Student: A methionine sits in a loop at this site, between a pair of alanines and a lysine. It belongs to our target, a carrier domain-containing protein from Caulobacteraceae, and the design is an 89-residue minibinder.

The target sequence is: MIAEQRRAACDPRIDGIVQGLLAKRGRPAVTDLDQDLNEAGLTSVDMVNLMLAVEGEFDIEIPAALMKPEHFRTLRAIEALVAKVTAA

The starting binder is: SSPLKKKLQEKIEEELKKLIAFLTKYLYSANDEIIEEAERRLEKIEKELGELDDDEKSKELRRIFKKAKEVLEEVKKHREERKKKEKNN

Predicted starting complex, target first:
């Protein structure tokens, strides 16, 4: 089996959380940072689990004003959200 | 720490996560009926939380409950903003 080179960088902590949720749903891994995670198979409740897991992993509290669907729609959006919360 | 307490904690956690998902679904589109439903669900969950002692799981559920209340306030804020736009038309 030929291992395929990863094309885009993602924080391994965020990547691990998202791929773990996808695996629980029997869904293939997502490698495109701009793939819509709901279309990839995550439910609305999975998005809540994602938010809570990110808070625990990064030891942050995501403000309710930033708990918008667009911030959790893709791997890129989640990374940007975490960067914004940690910079504040 | 009884088996019934653990089942209640699991039920509350499921209710909270479903409520937060419901609120984020309607973040920009909630009407007054949706807000009243969310308030009723929060009130029920608050009573259920009152049946729990202060173990670590129950403290976690209370933190999630606080977050659900904060998301509801964001929903209400967006609803109020839409009312102002409708009034100006």
């Amino acid at each position: 089996m030929i291992a395929e080179q990863r094309r885009a960088a993602c924080d391994p902590r965020i990547d691990g959380i998202v791929q773990g949720l996808l695996a629980k749903r029997g869904r293939p891994a997502v490698t495109d940072l701009d793939q819509d995670l709901n279309e990839a198979g995550l439910t609305s409740v999975d998005m809540v689990n994602l938010m809570l897991a990110v808070e625990g992993e990064f030891d942050i509290e995501i403000p309710a004003a930033l708990m918008k669907p667009e911030h959790f729609r893709t791997l890129r959006a989640i990374e940007a959200l975490v960067a914004k919360v940690t910079a504040a | 720490s009884s088996p019934l307490k653990k089942k209640l904690q699991e039920k509350i956690e499921e209710e909270l996560k479903k409520l937060i998902a419901f609120l984020t679904k309607y973040l920009y589109s909630a009407n007054d009926e949706i807000i009243e439903e969310a308030e009723r669900r929060l009130e029920k969950i608050e009573k259920e939380l009152g049946e729990l002692d202060d173990d670590e799981k129950s403290k976690e559920l209370r933190r999630i409950f606080k977050k659900a209340k904060e998301v509801l306030e964001e929903v209400k804020k967006h609803r109020e903003e839409r009312k102002k736009k409708e009034k100006n038309n």

Tutor: That is the target's M67, and the binder's third helix lies against it. The binder's first helix rests on a target helix bearing V45, V48 and L52. Every structure and outcome here is a model's prediction, plausible but never verified by measurement. Replacements are always in the binder, and each round is judged against the baseline, the best design so far.

Student: Does A21S+E70I improve binding, or is it a liability?

Tutor: It's a large predicted liability. In the first helix, A21 fits against the target's S44 and V45, while E70 in the third only grazes the target's A64. The variant has no reliable placement. A hydroxyl may suit that snug spot poorly, but neither replacement can be blamed alone.

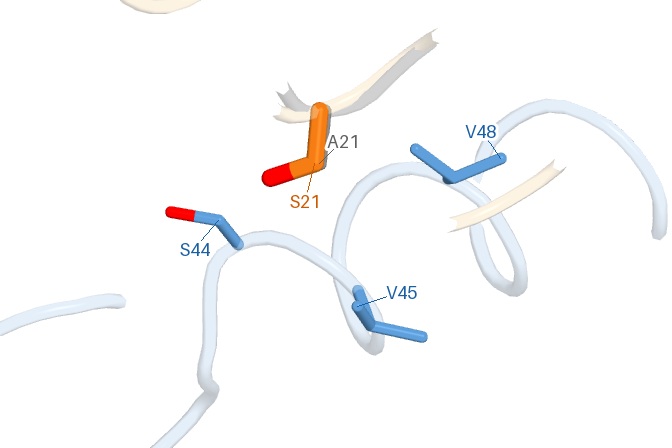
A21S is laid onto the earlier pose by target S44, V45 and V48, with the old side chain gray, the new one orange and target residues blue. Only one of the repeated predictions is pictured each time, with dashes for its possible hydrogen bonds; the text counts only contacts that most of the models share.

Student: Would you tag L27Y as better, worse or a tie?

Tutor: A predicted tie. L27, in a binder loop, leans on the target's K68. The broader tyrosine also reaches M67 and P69, and the binder's T24, Y28 and V71 pick up contacts. The extra contact brings no clear benefit, so the starting design stays.

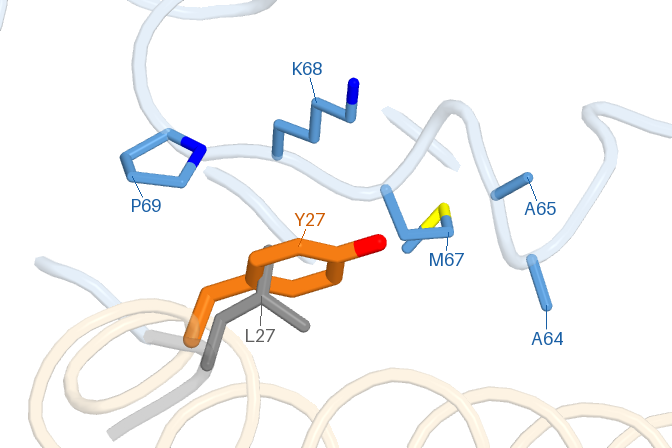
L27Y is shown with target A64, A65, M67, K68 and P69.

Student: Is Y28G+V71Y a gain-of-affinity change?

Tutor: No, predicted affinity falls. In the third helix, tyrosine 71 extends valine's contact with the target's M67 to M51 and A64. In the loop, however, glycine gives up Y28's hold on the target's K68, and may also make the backbone floppier.

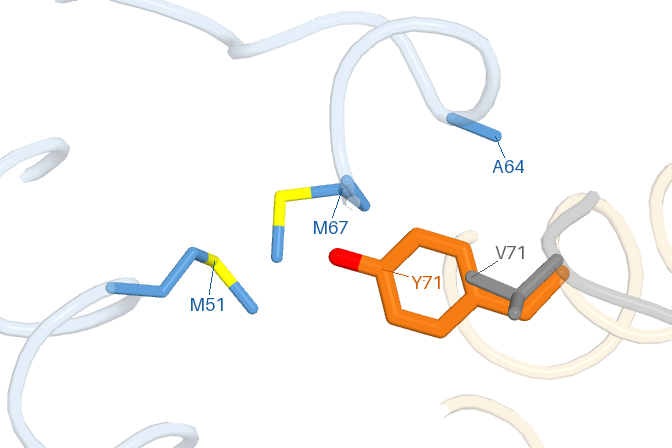
V71Y is shown with target M51, A64 and M67.

Student: How does V71Y alone compare with the baseline?

Tutor: It probably outperforms it, and becomes the new baseline. The tyrosine still lies against the target's M67 and adds a hydrogen bond to its backbone, which valine's side chain cannot make. The binder's T24 also meets the target's P69. This points to Y28G as the problem in the previous round.

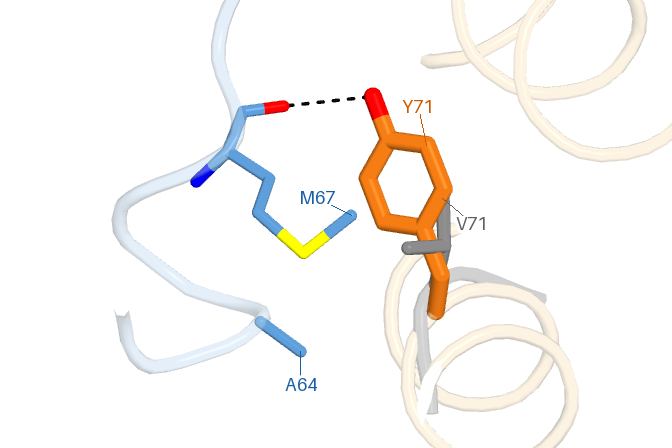
V71Y is shown with target A64 and M67.

Student: Does I64V damage binding?

Tutor: It does; predicted binding suffers badly. I64, in the third helix, nestles against the target's L52. Valine is one carbon shorter and hardly reaches it, which suggests that this hydrophobic contact needs isoleucine's length.

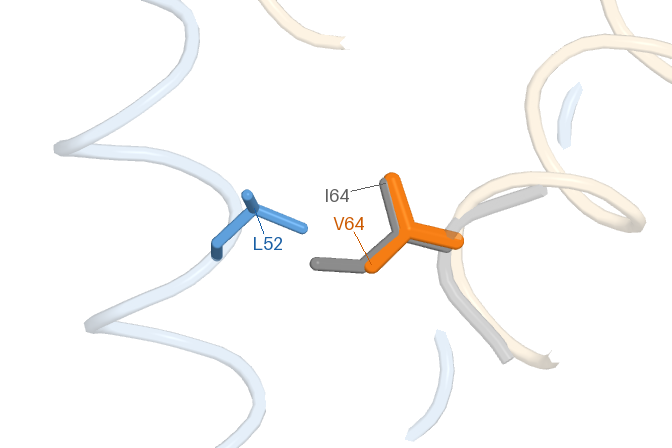
I64V is shown with target L52.

Student: If L27M were the only difference from the baseline, would binding remain the same?

Tutor: No, it is predicted to drop sharply. Methionine loses leucine's contact with the target's K68 and merely brushes M67. The binder's Y28 moves onto K68 and loses a hydrogen bond to the target's E70, while the binder's T24 and K67 lose packing too. A flexible chain may support this loop less well than a branched leucine or a ring.

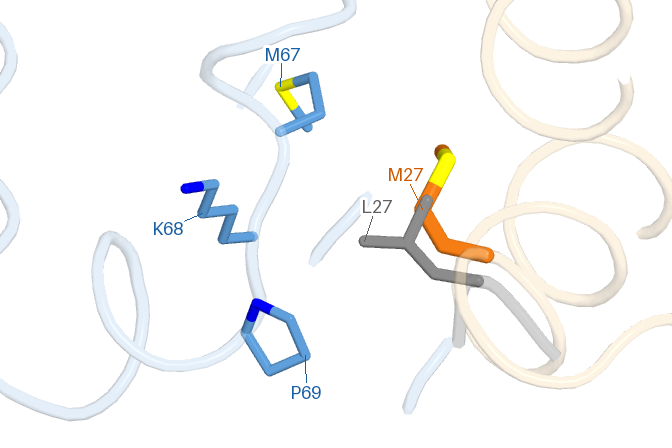
L27M is shown with target M67, K68 and P69.

Student: Does Y71T help or hurt?

Tutor: It hurts predicted binding. Threonine keeps a hydroxyl but seems too short to use it here. The hydrogen bond to the backbone of the target's M67 disappears, leaving only glancing contact with M67 and A64. The binder's Y28 also loses its bond to the target's E70.

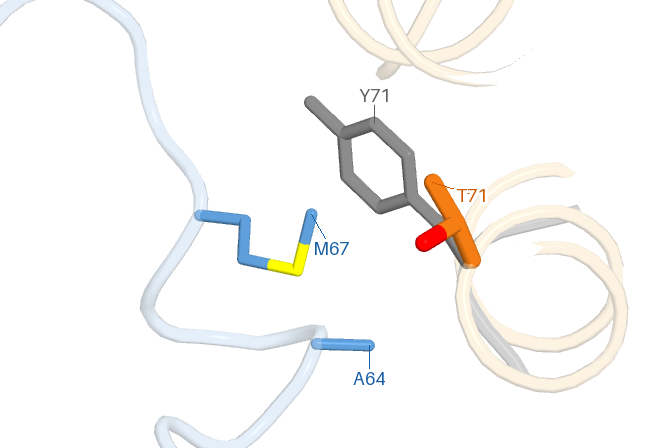
Y71T is shown with target A64 and M67.

Student: Is K17F better, worse or a tie?

Tutor: Far worse, in the prediction. K17, in the first helix, lays its chain across the target's V48, N49 and L52 and hydrogen-bonds to N49. With phenylalanine, the model finds no convincing pose. The ring cannot make that bond and may be too bulky for the space.

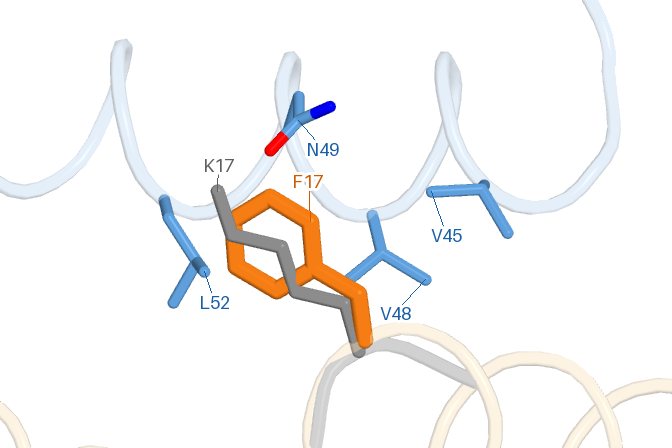
K17F is laid onto the earlier pose by target V45, V48, N49 and L52.

Student: Does A21Y+R63F gain affinity?

Tutor: No, computed affinity drops steeply, and the binder's position becomes uncertain. Tyrosine may crowd the target's S44 and V45, where alanine fits. Phenylalanine cannot keep the salt bridge from R63, in the third helix, to the target's E55. Either or both could be responsible.

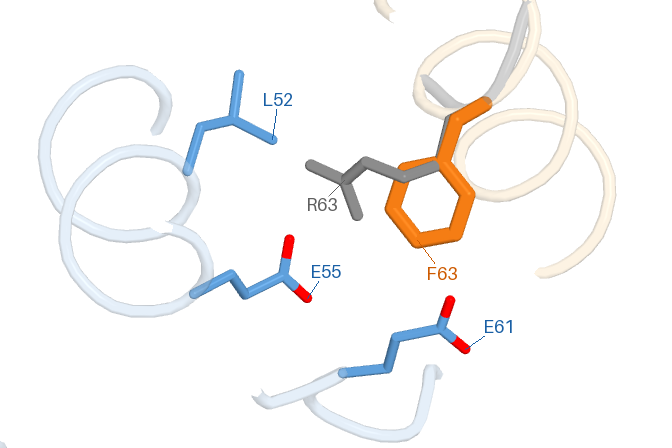
R63F is laid onto the earlier pose by target L52, E55 and E61.

Student: How does T24A+K67L measure up against the baseline?

Tutor: It probably underperforms by a wide margin, with no dependable pose. T24, in the first helix, touches the target's P69. K67, in the third, rests on the target's M51 and M67, forms a salt bridge with E55 and hydrogen-bonds to the backbone of I62. Leucine can make neither polar link, a plausible cause, though T24A may contribute.

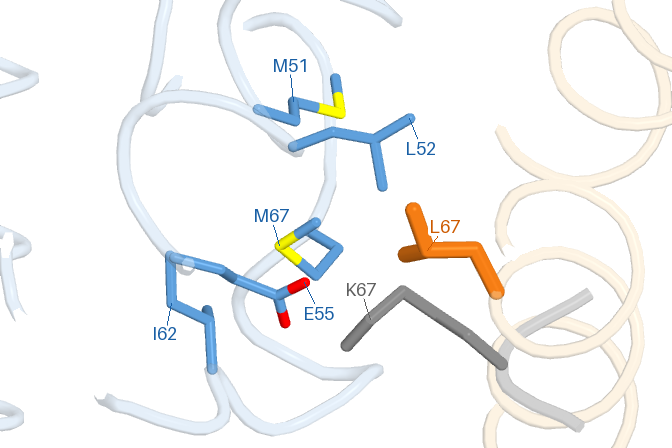
K67L is shown with target M51, L52, E55, I62 and M67.

Student: Does K25D+L27Y damage binding?

Tutor: It doesn't; predicted binding improves, and both replacements join Y71 in the baseline. K25, in the first helix, has no lasting target contact, whereas aspartate hydrogen-bonds to the target's S44. Tyrosine 27 covers the target's P69 as well as K68, and the binder's R63 gains a salt bridge to the target's E61. L27Y alone ties on the starting design, which hints at a role for D25, but Y71 is now present too, so the credit stays with the pair.

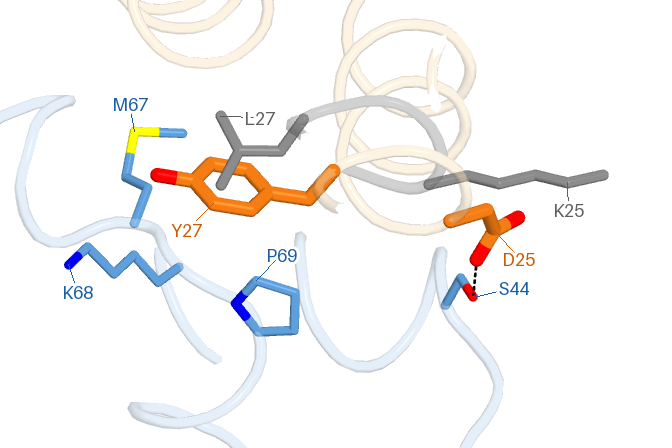
L27Y and K25D are shown with target S44, M67, K68 and P69.

Student: With T24Y as the only difference, would binding remain the same?

Tutor: Yes, about the same in the model, so T24 stays. Threonine touches just the target's P69. Tyrosine adds S44, M47 and a hydrogen bond to the P69 backbone. There seems to be room for a ring, but the contacts don't explain why it earns nothing.

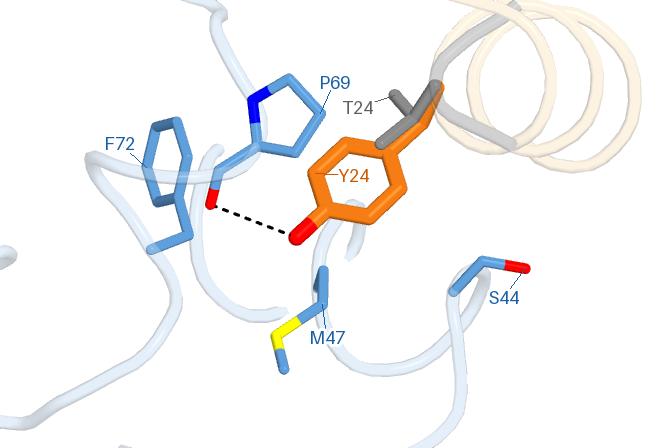
T24Y is shown with target S44, M47, P69 and F72.

Student: Is Y27D an improvement or a liability?

Tutor: A severe predicted liability, leaving no trustworthy pose. Aspartate might look like a partner for the target's K68, but tyrosine lies against that lysine and P69. The spot seems to favor a broad nonpolar surface over a short, charged side chain.

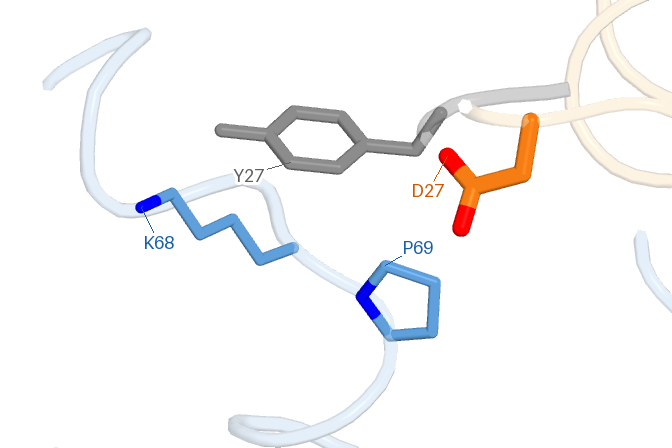
Y27D is shown with target K68 and P69.

Student: Which tag fits I20M+T24Y: better, worse or tie?

Tutor: A computed tie, so neither is kept. In the first helix, methionine 20 meets the target's V48 just as isoleucine does. Tyrosine 24 spreads from the target's P69 to S44, M47 and M51, while the binder's R63 loses its bridge to the target's E61. Since T24Y alone also ties, I20M appears tolerated.

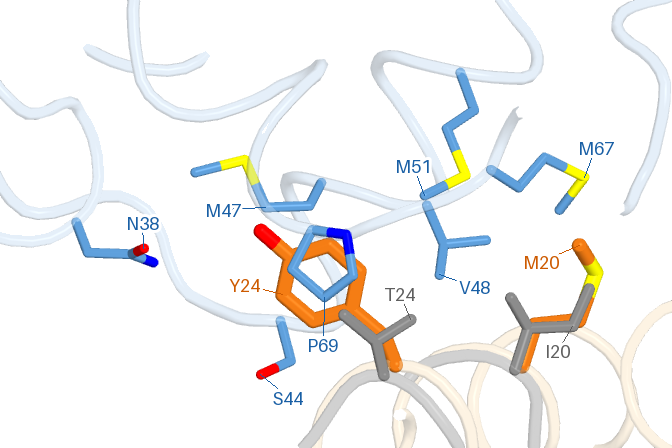
T24Y and I20M are shown with target N38, S44, M47, V48, M51, M67 and P69.

Student: Does E60Y raise affinity?

Tutor: No, predicted affinity is essentially unchanged, and E60 stays. This third-helix glutamate has no regular partner on the target, and tyrosine only skims the target's L52. The binder's R63 loses its bridges to the target's E55 and E61, so those may be dispensable.

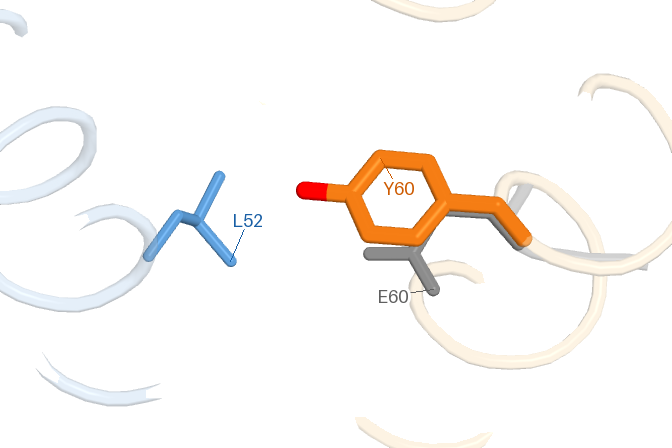
E60Y is shown with target L52.

Student: How does K67R+E70F compare with the baseline?

Tutor: It probably falls far short. Arginine keeps lysine's links to the target's E55 and I62 and adds a salt bridge to E61, but leaves M67. Phenylalanine, like glutamate, scarcely reaches the target's A64. The binder's T24 and Y27 both come off the target's P69, and Y27 off K68. The binder may be shifting, though the cause could be either replacement.

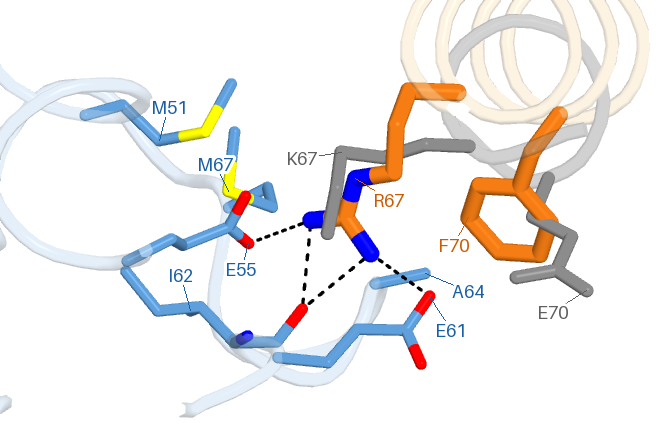
K67R and E70F are shown with target M51, E55, E61, I62, A64 and M67.

Student: Does E43K harm binding?

Tutor: It doesn't; predicted binding is stable, and the baseline stands. Position 43 is in the binder's second helix, where neither residue holds a target contact. That probably explains why reversing the charge matters so little.

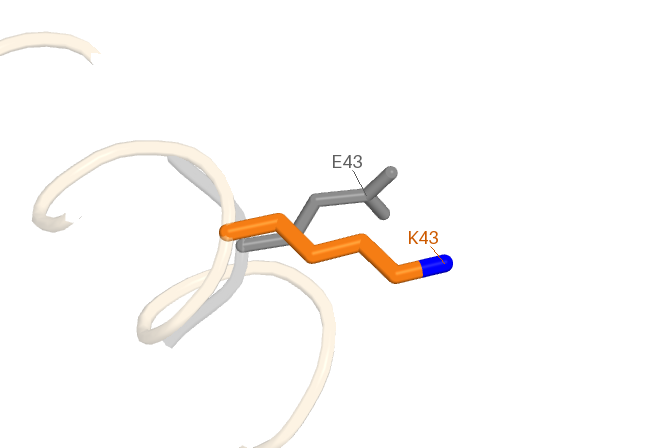
E43K is shown, with no target residue near enough to draw.

Student: Would binding stay the same with only K17A?

Tutor: No, it would be expected to decrease. Alanine loses the hydrogen bond to the target's N49 and the contact with L52, and only grazes V45, V48 and N49. The loss is milder than with phenylalanine, perhaps because alanine leaves a gap where the ring would crowd.

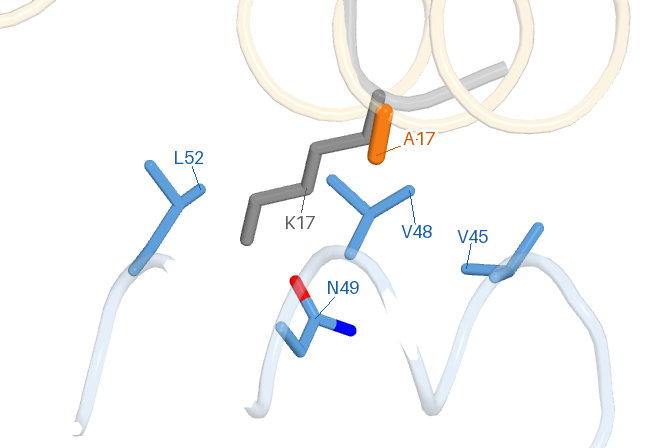
K17A is shown with target V45, V48, N49 and L52.

Student: Does I64V+E74R help binding or hurt it?

Tutor: It hurts predicted binding greatly, and no pose is convincing. Valine shortens the side chain facing the target's L52, and arginine replaces a third-helix glutamate resting on the target's A64 and A65. I64V is already very costly alone, so this says little about E74R.

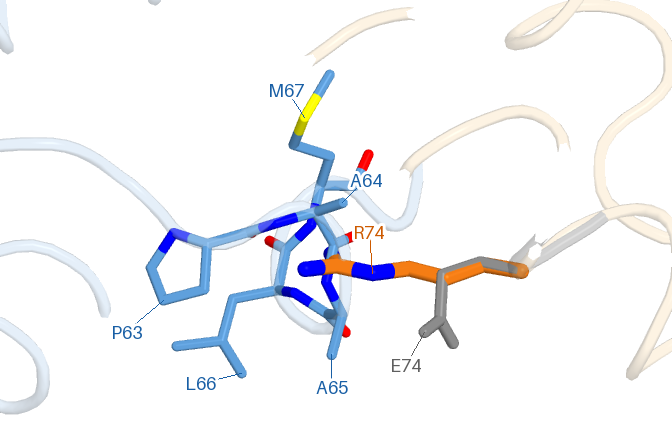
E74R is laid onto the earlier pose by target P63, A64, A65, L66 and M67.

Student: Which design comes out best, and what does this target want?

Tutor: The best carries K25D+L27Y+V71Y. It is predicted to bind better than the start, with a confidently modelled interface.

Its sequence is: SSPLKKKLQEKIEEELKKLIAFLTDYYYSANDEIIEEAERRLEKIEKELGELDDDEKSKELRRIFKKAKEYLEEVKKHREERKKKEKNN

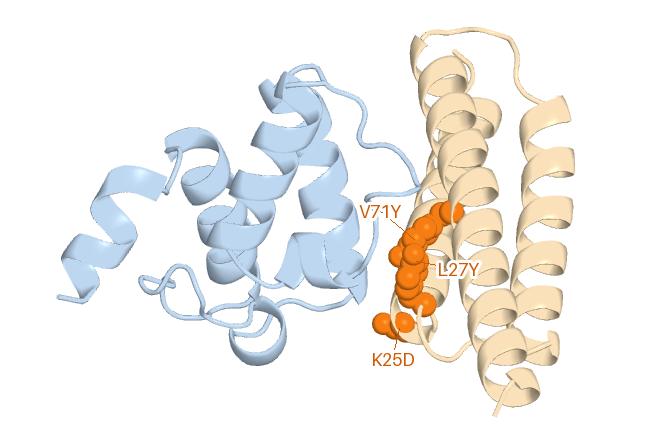
The final complex shows the target in pale blue and the binder in pale orange, with side chains that differ from the start as orange spheres.

Tutor: Against the target's V48, N49 and L52, the predictions favor a long chain with a polar tip at binder position 17, isoleucine or methionine at 20, and a full-length isoleucine at 64. At the target's M67, they favor tyrosine 71, which both packs and bonds to the backbone. Beside the target's K68 and P69, they favor tyrosines at 27 and 28, with the ring at 27 helping only alongside aspartate 25, which bonds to the target's S44.

The binder's small A21 and its K67, which pairs with the target's E55, look worth keeping, though both are changed only in combination. Avoid shortening 17, 64 or 71, or placing phenylalanine at 17, methionine or aspartate at 27, or glycine at 28. Added bulk at 24 or 60 brings no predicted gain.